Scientist: The target is ribosomal RNA small subunit methyltransferase G from Robiginitomaculaceae, possibly just one domain of it, and the design is an 89-residue minibinder.

Target sequence: MDKDKQAFADHKNVSRETFSLYEQWYNLLTHWNNKINLVSSATIQNFWLRHALDSFQIVTCASDMTTRWLDMGSGGGFPGLAVAISLKERGIKRGDAHGVVLVESNGKKCNFLRTVIRELDLPAHVLQARVESLGVDHKQTPVFDGKPAQVITARAFAPLIKLCEYSAPIMGVDTICVFPKGRTWQSEVDEARRTWDFDLDTAHSQTDEGAKILILKNLTQRDVKVTNNE

Starting binder: HDRDRDRDRDDRDRDRDNDREFDRLSSLYNALELRLIELFSQARQVKRRMAAGGGSGADRRRLRRLRAQIAAIEARQAVLQRAMVALLE

Folding the sequences together gives this model.
């Protein structure tokens, strides 16, 4: 247990200040998980070398110039809180037109996320909403002064075809999606491509050889219902 | 036996009531968060005008009012959060 925590602390590119914020996040997560069922016990046991490292890696998959992020189904904060920690280290403050919007529908999970954001002083806002409702109200993103998110993320939230469905209405022209996926990533891509067109790049996962981080651009929906109108 | 069953039922009823109240408080918190986000946007807009034009007295008064509104919402959110935490024990 302490060995895993120390391994994360010694990871290349994890600063002492970044590690300290992850430690505070972990302590809050374990404390609150005793009160409410935020995450599985396996998630707690594997926080440092799997879940934290996965989330840290997602931050590094996007350009150092990205400052406007939206995380769907944030739950215990993966990867949304990891992004917020990175942005804080880059000098972004709460109240700036930059940061992370964490979308979560469950009120207890929202309260946990808000607690971490306040305790760590993170440049993030929790929007209590169902992700499918974002397309109705997403045209204006007041957190970012009306600009779209530059990056949309989700981890272990939904199948890729659903993530495409939720993301397409809220993407701007230059928005990318960064979705870590497990060993089934290829089959999920194949299934999503039946109804969605997108440009796809992949990055190797540092935590699982069979896993990929999917980077989607230019997401558009095929209209299968209109095939008879050829 | 019956006492144990009645205590279990009472615990479930209390938990259900606490969940409903938690959800109500969480919804209020979320509404305040949306208002807070809008006030931040307005404050940034005023600050940009002041930086570009050297700042007017009207701009300074508006920024002070926006900051007061932000502080008031944050204080209300802190109260709601403490109430929600209390429902979790």
């Amino acid at each position: 247990m302490d060995k895993d925590k120390q391994a994360f602390a010694d990871h290349k590119n994890v600063s002492r200040e970044t590690f300290s914020l992850y430690e505070q996040w972990y302590n809050l997560l374990t404390h609150w998980n005793n009160k409410i069922n935020l995450v599985s016990s396996a998630t707690i046991q594997n926080f440092w070398l799997r879940h934290a490292l996965d989330s840290f890696q997602i931050v590094t998959c996007a350009s150092d110039m990205t400052t406007r992020w939206l995380d769907m189904g944030s739950g215990g904060g993966f990867p949304g809180l990891a992004v917020a920690i990175s942005l804080k280290e880059r000098g972004i403050k709460r109240g700036d037109a930059h940061g992370v919007v964490l979308v979560e529908s469950n009120g207890k999970k929202c309260n946990f996320l808000r607690t971490v954001i306040r305790e760590l002083d993170l440049p993030a806002h929790v929007l209590q909403a169902r992700v499918e409702s974002l397309g109705v109200d997403h045209k204006q993103t007041p957190v970012f002064d009306g600009k779209p998110a530059q990056v949309i993320t989700a981890r272990a939230f939904a199948p890729l075809i659903k993530l495409c469905e939720y993301s397409a209405p809220i993407m701007g022209v230059d928005t990318i999606c960064v979705f870590p996926k497990g060993r089934t990533w290829q089959s999920e891509v194949d299934e999503a491509r039946r109804t969605w067109d997108f440009d796809l790049d992949t990055a190797h996962s540092q935590t699982d050889e069979g896993a990929k981080i999917l980077i989607l651009k230019n997401l558009t929906q095929r209209d299968v219902k209109v095939t008879n109108n050829e | 036996h019956d006492r144990d069953r009645d205590r279990d039922r009472d615990d479930r009823d209390r938990d259900r009531d606490n969940d409903r109240e938690f959800d109500r408080l969480s919804s209020l918190y979320n509404a305040l968060e949306l208002r807070l986000i809008e006030l931040f946007s307005q404050a940034r807009q005023v600050k940009r005008r002041m930086a570009a034009g050297g700042g007017s007295g009207a701009d300074r008064r508006r920024l002070r009012r926006l900051r007061a509104q932000i502080a008031a919402i944050e204080a209300r959110q802190a109260v709601l959060q403490r109430a929600m935490v209390a429902l979790l024990e």

Where does the binder sit?

Colleague: Its two helices lie across a target helix bearing N111, R114 and R118, the strand from H125 to Q128, and loops around R94 and P142. All the structures and binding effects here come from computation, not measurement. Each round is compared with the parent, the best design so far.

Scientist: The first round is I37L+A83E. Binder I37, in helix 1, rests against target H125, P142 and V143, while A83, in helix 2, has no steady contact. Would this variant outcompete the parent?

Colleague: Plausibly not; the predictions have them evenly matched. L37 meets the same residues, and E83 stays clear of the target. Leucine probably offers much the same nonpolar surface as isoleucine. The starting design remains the parent.

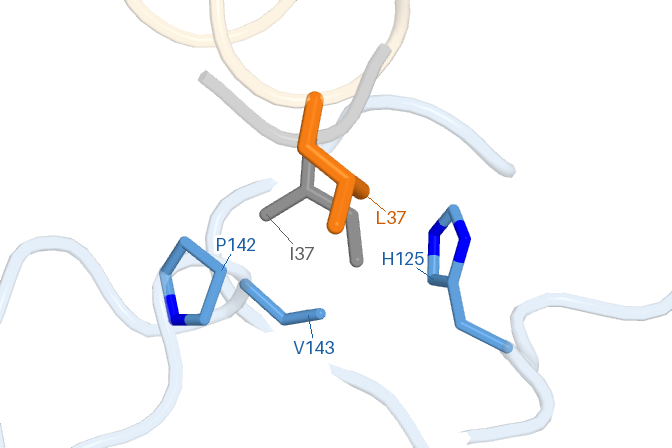
I37L beside target H125, P142 and V143, with the old side chain gray, the new one orange and target residues blue. The close-ups each come from a single predicted structure, whose polar contacts are dashed; the text counts only contacts that most of the models share.

Scientist: Binder N30, in helix 1, hydrogen-bonds to target R114 and the backbone of Q128, and leans on Q128. If N30H were made, would it lose grip?

Colleague: No, its predicted grip stays the same. H30 gives up those bonds and lies against L127 and Q128, so ring packing may make up for them. The parent stays.

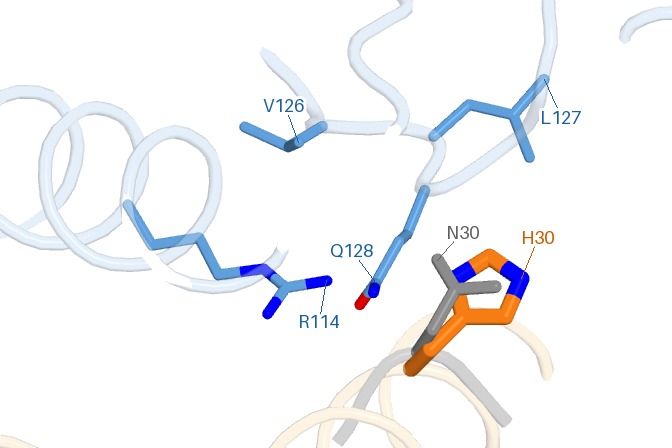
N30H with target R114, V126, L127 and Q128.

Scientist: Binder D19, in helix 1, forms a salt bridge with target K108, and E74, in helix 2, forms one with R94. Would you expect D19E+E74Y to help?

Colleague: No, modelled engagement seems unaffected. E19 finds no lasting partner, while Y74 lies against R94. Either these bridges are worth little, as is common for exposed ones, or the ring compensates. Neither change is kept.

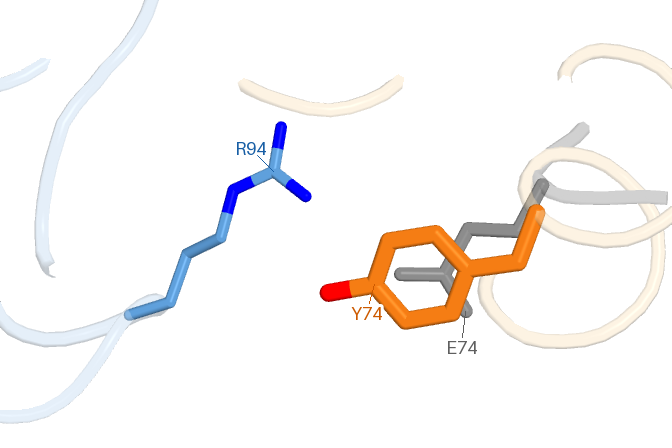
E74Y next to target R94.

Scientist: Binder A78, in helix 2, only grazes target R118. Will A78L let the binder engage more strongly?

Colleague: Yes, more strongly, by prediction. L78 settles against R118. Arginine has a nonpolar stretch beneath its charged tip, and leucine probably covers surface there that alanine hardly reaches. A78L becomes the parent.

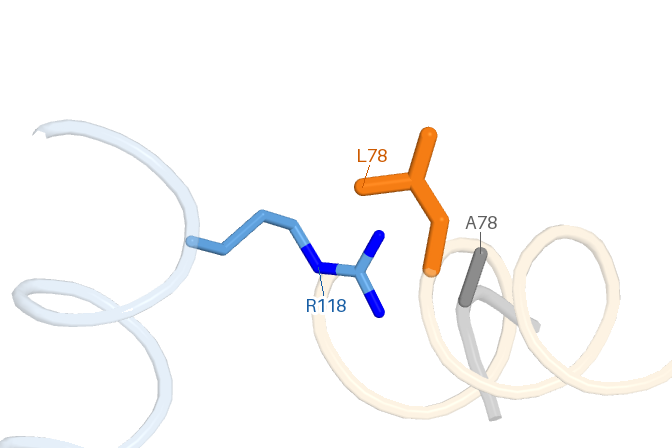
A78L next to target R118.

Scientist: Back to binder I37, on the target's H125, P142 and V143 patch. What happens to binding with I37E?

Colleague: It is predicted to go down. E37 still meets P142 and V143 but leaves H125, and binder E33 loses its hydrogen bond to that histidine. A carboxylate is probably costly to strip of water on this largely nonpolar patch. We keep isoleucine.

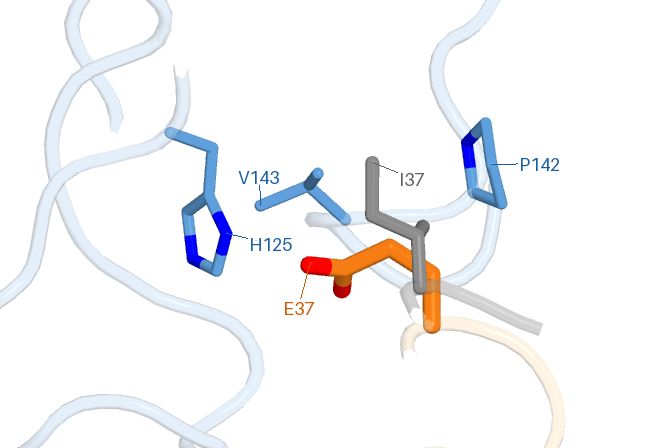
I37E with target H125, P142 and V143.

Scientist: I37R puts a positive charge in place of that same isoleucine. Does it lose affinity?

Colleague: Yes, predicted affinity is lost. R37 hydrogen-bonds to target H125 and touches H125 and V143, but no longer P142. Binder F40 also loses contact with H125. Since both charges fare worse, the patch seems to prefer an uncharged partner. The parent stays.

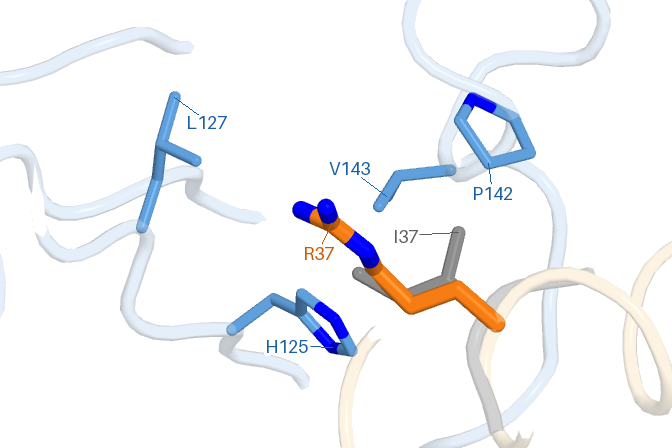
I37R with target H125, L127, P142 and V143.

Scientist: Next is L34A+I37W, both in helix 1. Binder L34 just brushes target L127, and I37 sits on its usual patch. Would this outcompete the parent?

Colleague: Plausibly not; they look level in the predictions. A34 has no steady contact. W37 covers H125, P142 and V143, reaches L127 and hydrogen-bonds to H125. A large uncharged ring apparently fits, at least beside the smaller alanine, but the pair brings no net gain and is dropped.

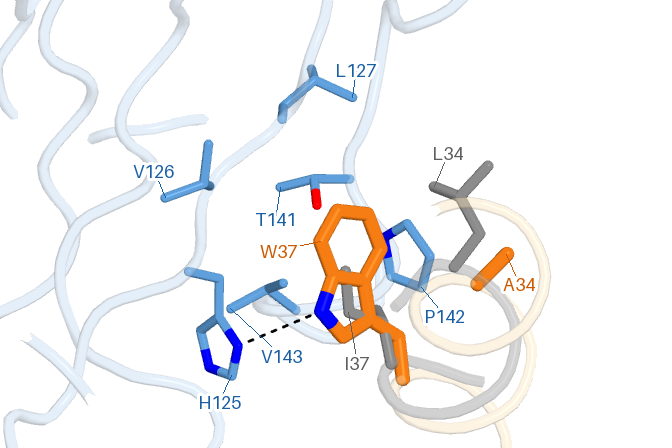
I37W and L34A with target H125, V126, L127, T141, P142 and V143.

Scientist: Further along helix 1, binder F40 lies on target G95 and H125, and R48 forms a salt bridge with D145. Would F40Y+R48H lose grip?

Colleague: No, the computed grip holds. Y40 keeps the same contacts, while H48 loses the bridge. The aromatic ring probably does the same job with or without a hydroxyl, and the bridge may be dispensable. Neither change carries forward.

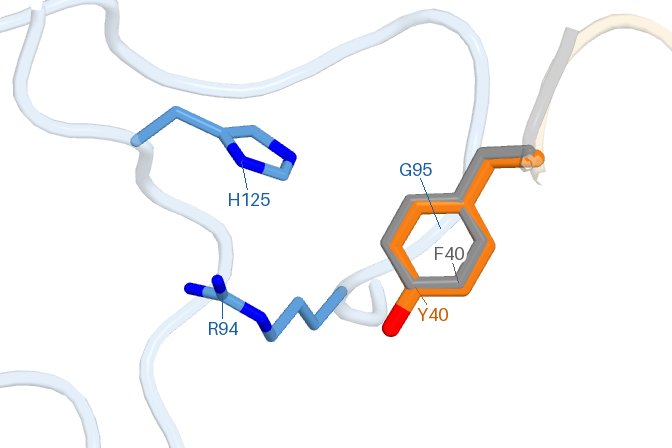
F40Y with target R94, G95 and H125.

Scientist: Binder E33, in helix 1, has a salt bridge with target R94 and a hydrogen bond to H125. Would you expect E33N to help?

Colleague: No, it is predicted to hinder engagement severely. N33 loses both interactions and bonds to the backbone of V126 instead. Shorter and neutral, asparagine probably lacks the reach and charge to link R94 and H125. Glutamate stays.

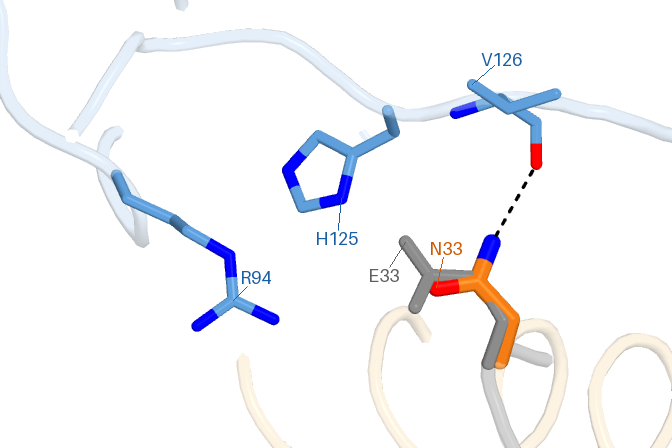
E33N with target R94, H125 and V126.

Scientist: Binder S26, also in helix 1, hydrogen-bonds to target Q128. Will S26W make the binder engage more strongly?

Colleague: No, far less strongly in the model. W26 keeps a bond to Q128 and touches G107, C110, N111, R114 and Q128, while binder N30 loses its hold on Q128. The added contacts don't explain the drop. My inference is that the ring crowds a tight spot and disturbs how the helix sits. We keep serine.

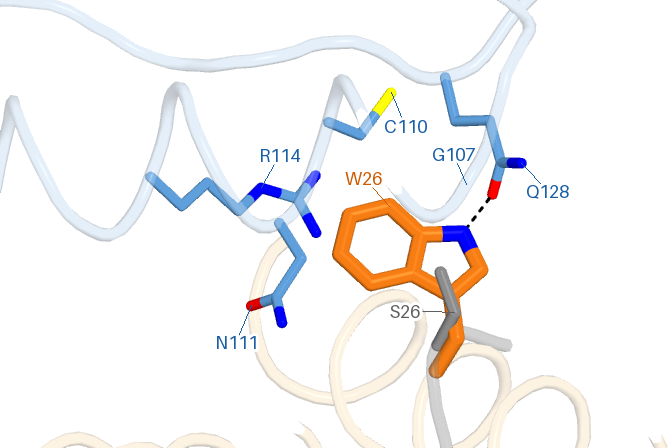
S26W with target G107, C110, N111, R114 and Q128.

Scientist: R48L replaces only the binder arginine that pairs with target D145. What happens to binding?

Colleague: It likely stays put, going by the prediction. L48 makes no steady contact. As with histidine there, losing the bridge has no evident cost, perhaps because binder R44 also pairs with D145. The parent is unchanged.

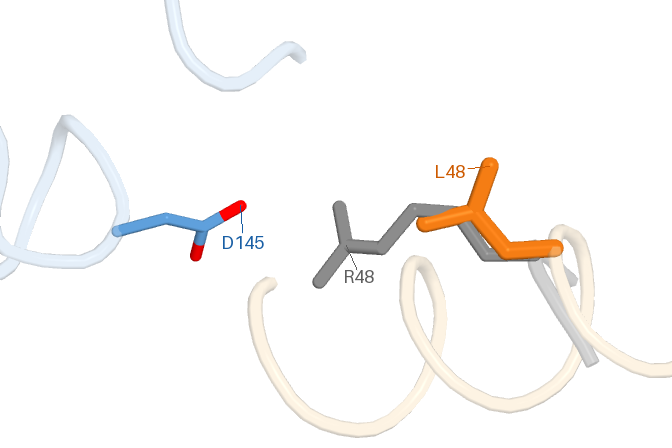
R48L near target D145.

Scientist: E33W replaces the binder glutamate that links target R94 and H125. Does this variant lose affinity?

Colleague: Yes, computed affinity falls, though less drastically than with asparagine. W33 keeps a hydrogen bond to H125 and lies against H125, V126, L127 and V143. Both replacements give up the R94 salt bridge, which suggests that the charge matters and packing only partly substitutes. E33 remains.

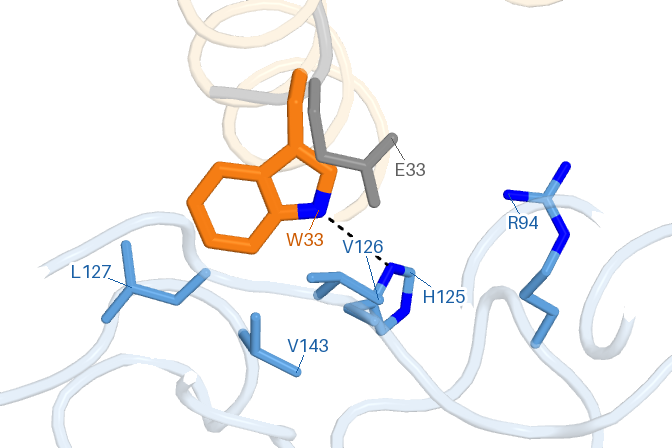
E33W with target R94, H125, V126, L127 and V143.

Scientist: In the parent's helix 2, Q81 hydrogen-bonds to target T115 and R118 and rests on T115, while M84 lies against N111. Would Q81S+M84N outcompete the parent?

Colleague: No, it is predicted to lose. S81 bonds to N111 instead, and N84 hardly reaches N111. Shortening both side chains probably leaves that target helix less well covered, though I can't divide the blame between them. Both are discarded.

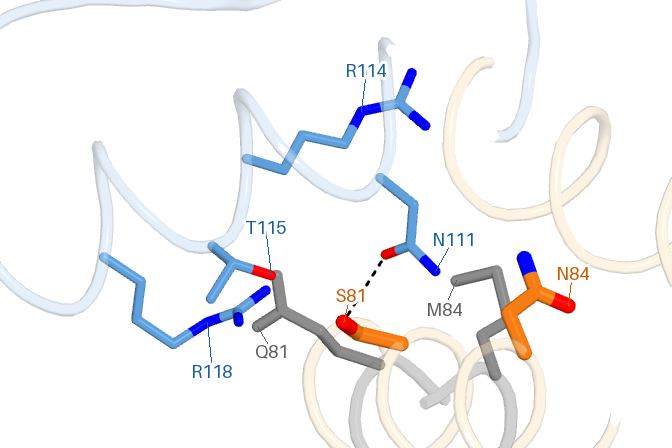
Q81S and M84N with target N111, R114, T115 and R118.

Scientist: And Q81N alone, shortening the binder's link to target T115 and R118? Would that lose grip?

Colleague: No, its modelled grip is about the same. N81 hydrogen-bonds to N111 and T115, so the R118 bond seems replaceable. The previous loss may therefore reflect leaving T115, losing the methionine, or both. The parent keeps Q81.

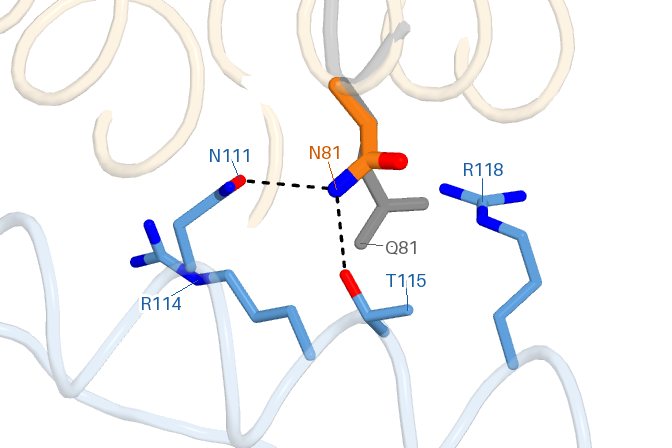
Q81N with target N111, R114, T115 and R118.

Scientist: Binder D23 and S27, in helix 1, have no steady contact with the target. Would you expect D23E+S27H to help?

Colleague: Yes, the predictions say it should. E23 hydrogen-bonds to target Q128 and the backbone of G107, and H27 lies against Q128. Binder S26 gains bonds to R114, while N30 loses its own. The longer side chains probably span a gap, but neither can take the credit alone. Both join A78L in the new parent.

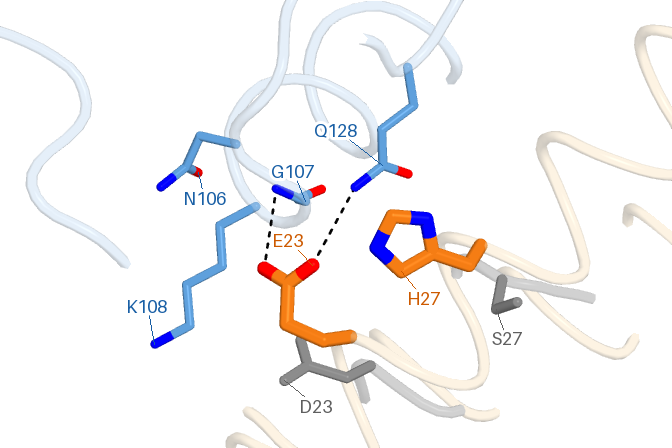
D23E and S27H with target N106, G107, K108 and Q128.

Scientist: Binder S41, in helix 1, hydrogen-bonds to target D145. Will S41Y give stronger engagement?

Colleague: No, it is expected to engage about as strongly. Y41 lies against P142 and D145, apparently trading the hydrogen bond for packing of similar worth. The change isn't kept.

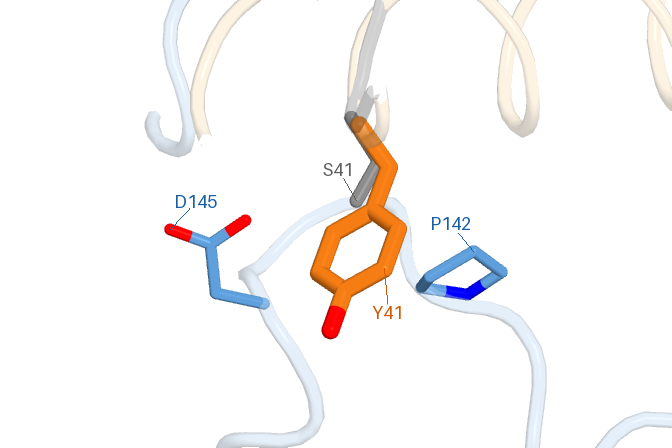
S41Y with target P142 and D145.

Scientist: Which design comes out best overall?

Colleague: The one with D23E+S27H+A78L, which has a confidently modelled interface and is predicted to bind better than the start.

Final binder: HDRDRDRDRDDRDRDRDNDREFERLSHLYNALELRLIELFSQARQVKRRMAAGGGSGADRRRLRRLRAQIAAIEARQLVLQRAMVALLE

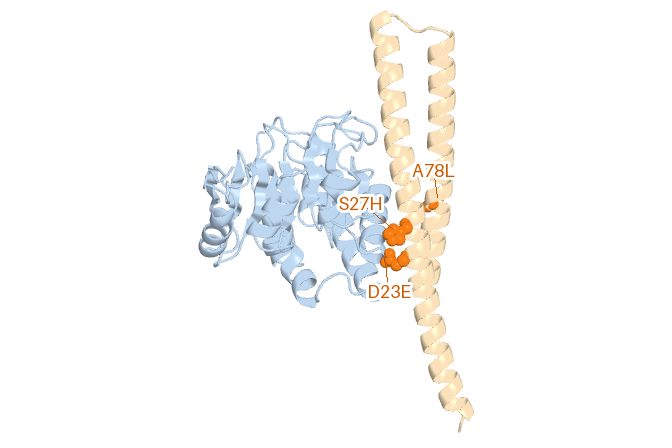
The whole final complex, with the target pale blue, the binder pale orange and the side chains that differ from the start as orange spheres.

Scientist: So what does this target want from a binder?

Colleague: In helix 1, the predictions favor glutamate at 33 to link target R94 and H125, an uncharged, largely nonpolar side chain at 37, and small serine at 26. They also favor E23 and H27 together, reaching toward target G107 and Q128. In helix 2, they favor leucine at 78 against R118, and an amide at 81 that reaches T115, with M84 retained beside it.

Binder F22, Y29, R44, V85 and L88 also form part of the modelled interface, though their worth is untested. Positions 30, 41 and 48 look tolerant, and 40 accepts either phenylalanine or tyrosine. The predictions argue against a charge at 37, tryptophan's bulk at 26, giving up the acid at 33, and shortening 81 and 84 together.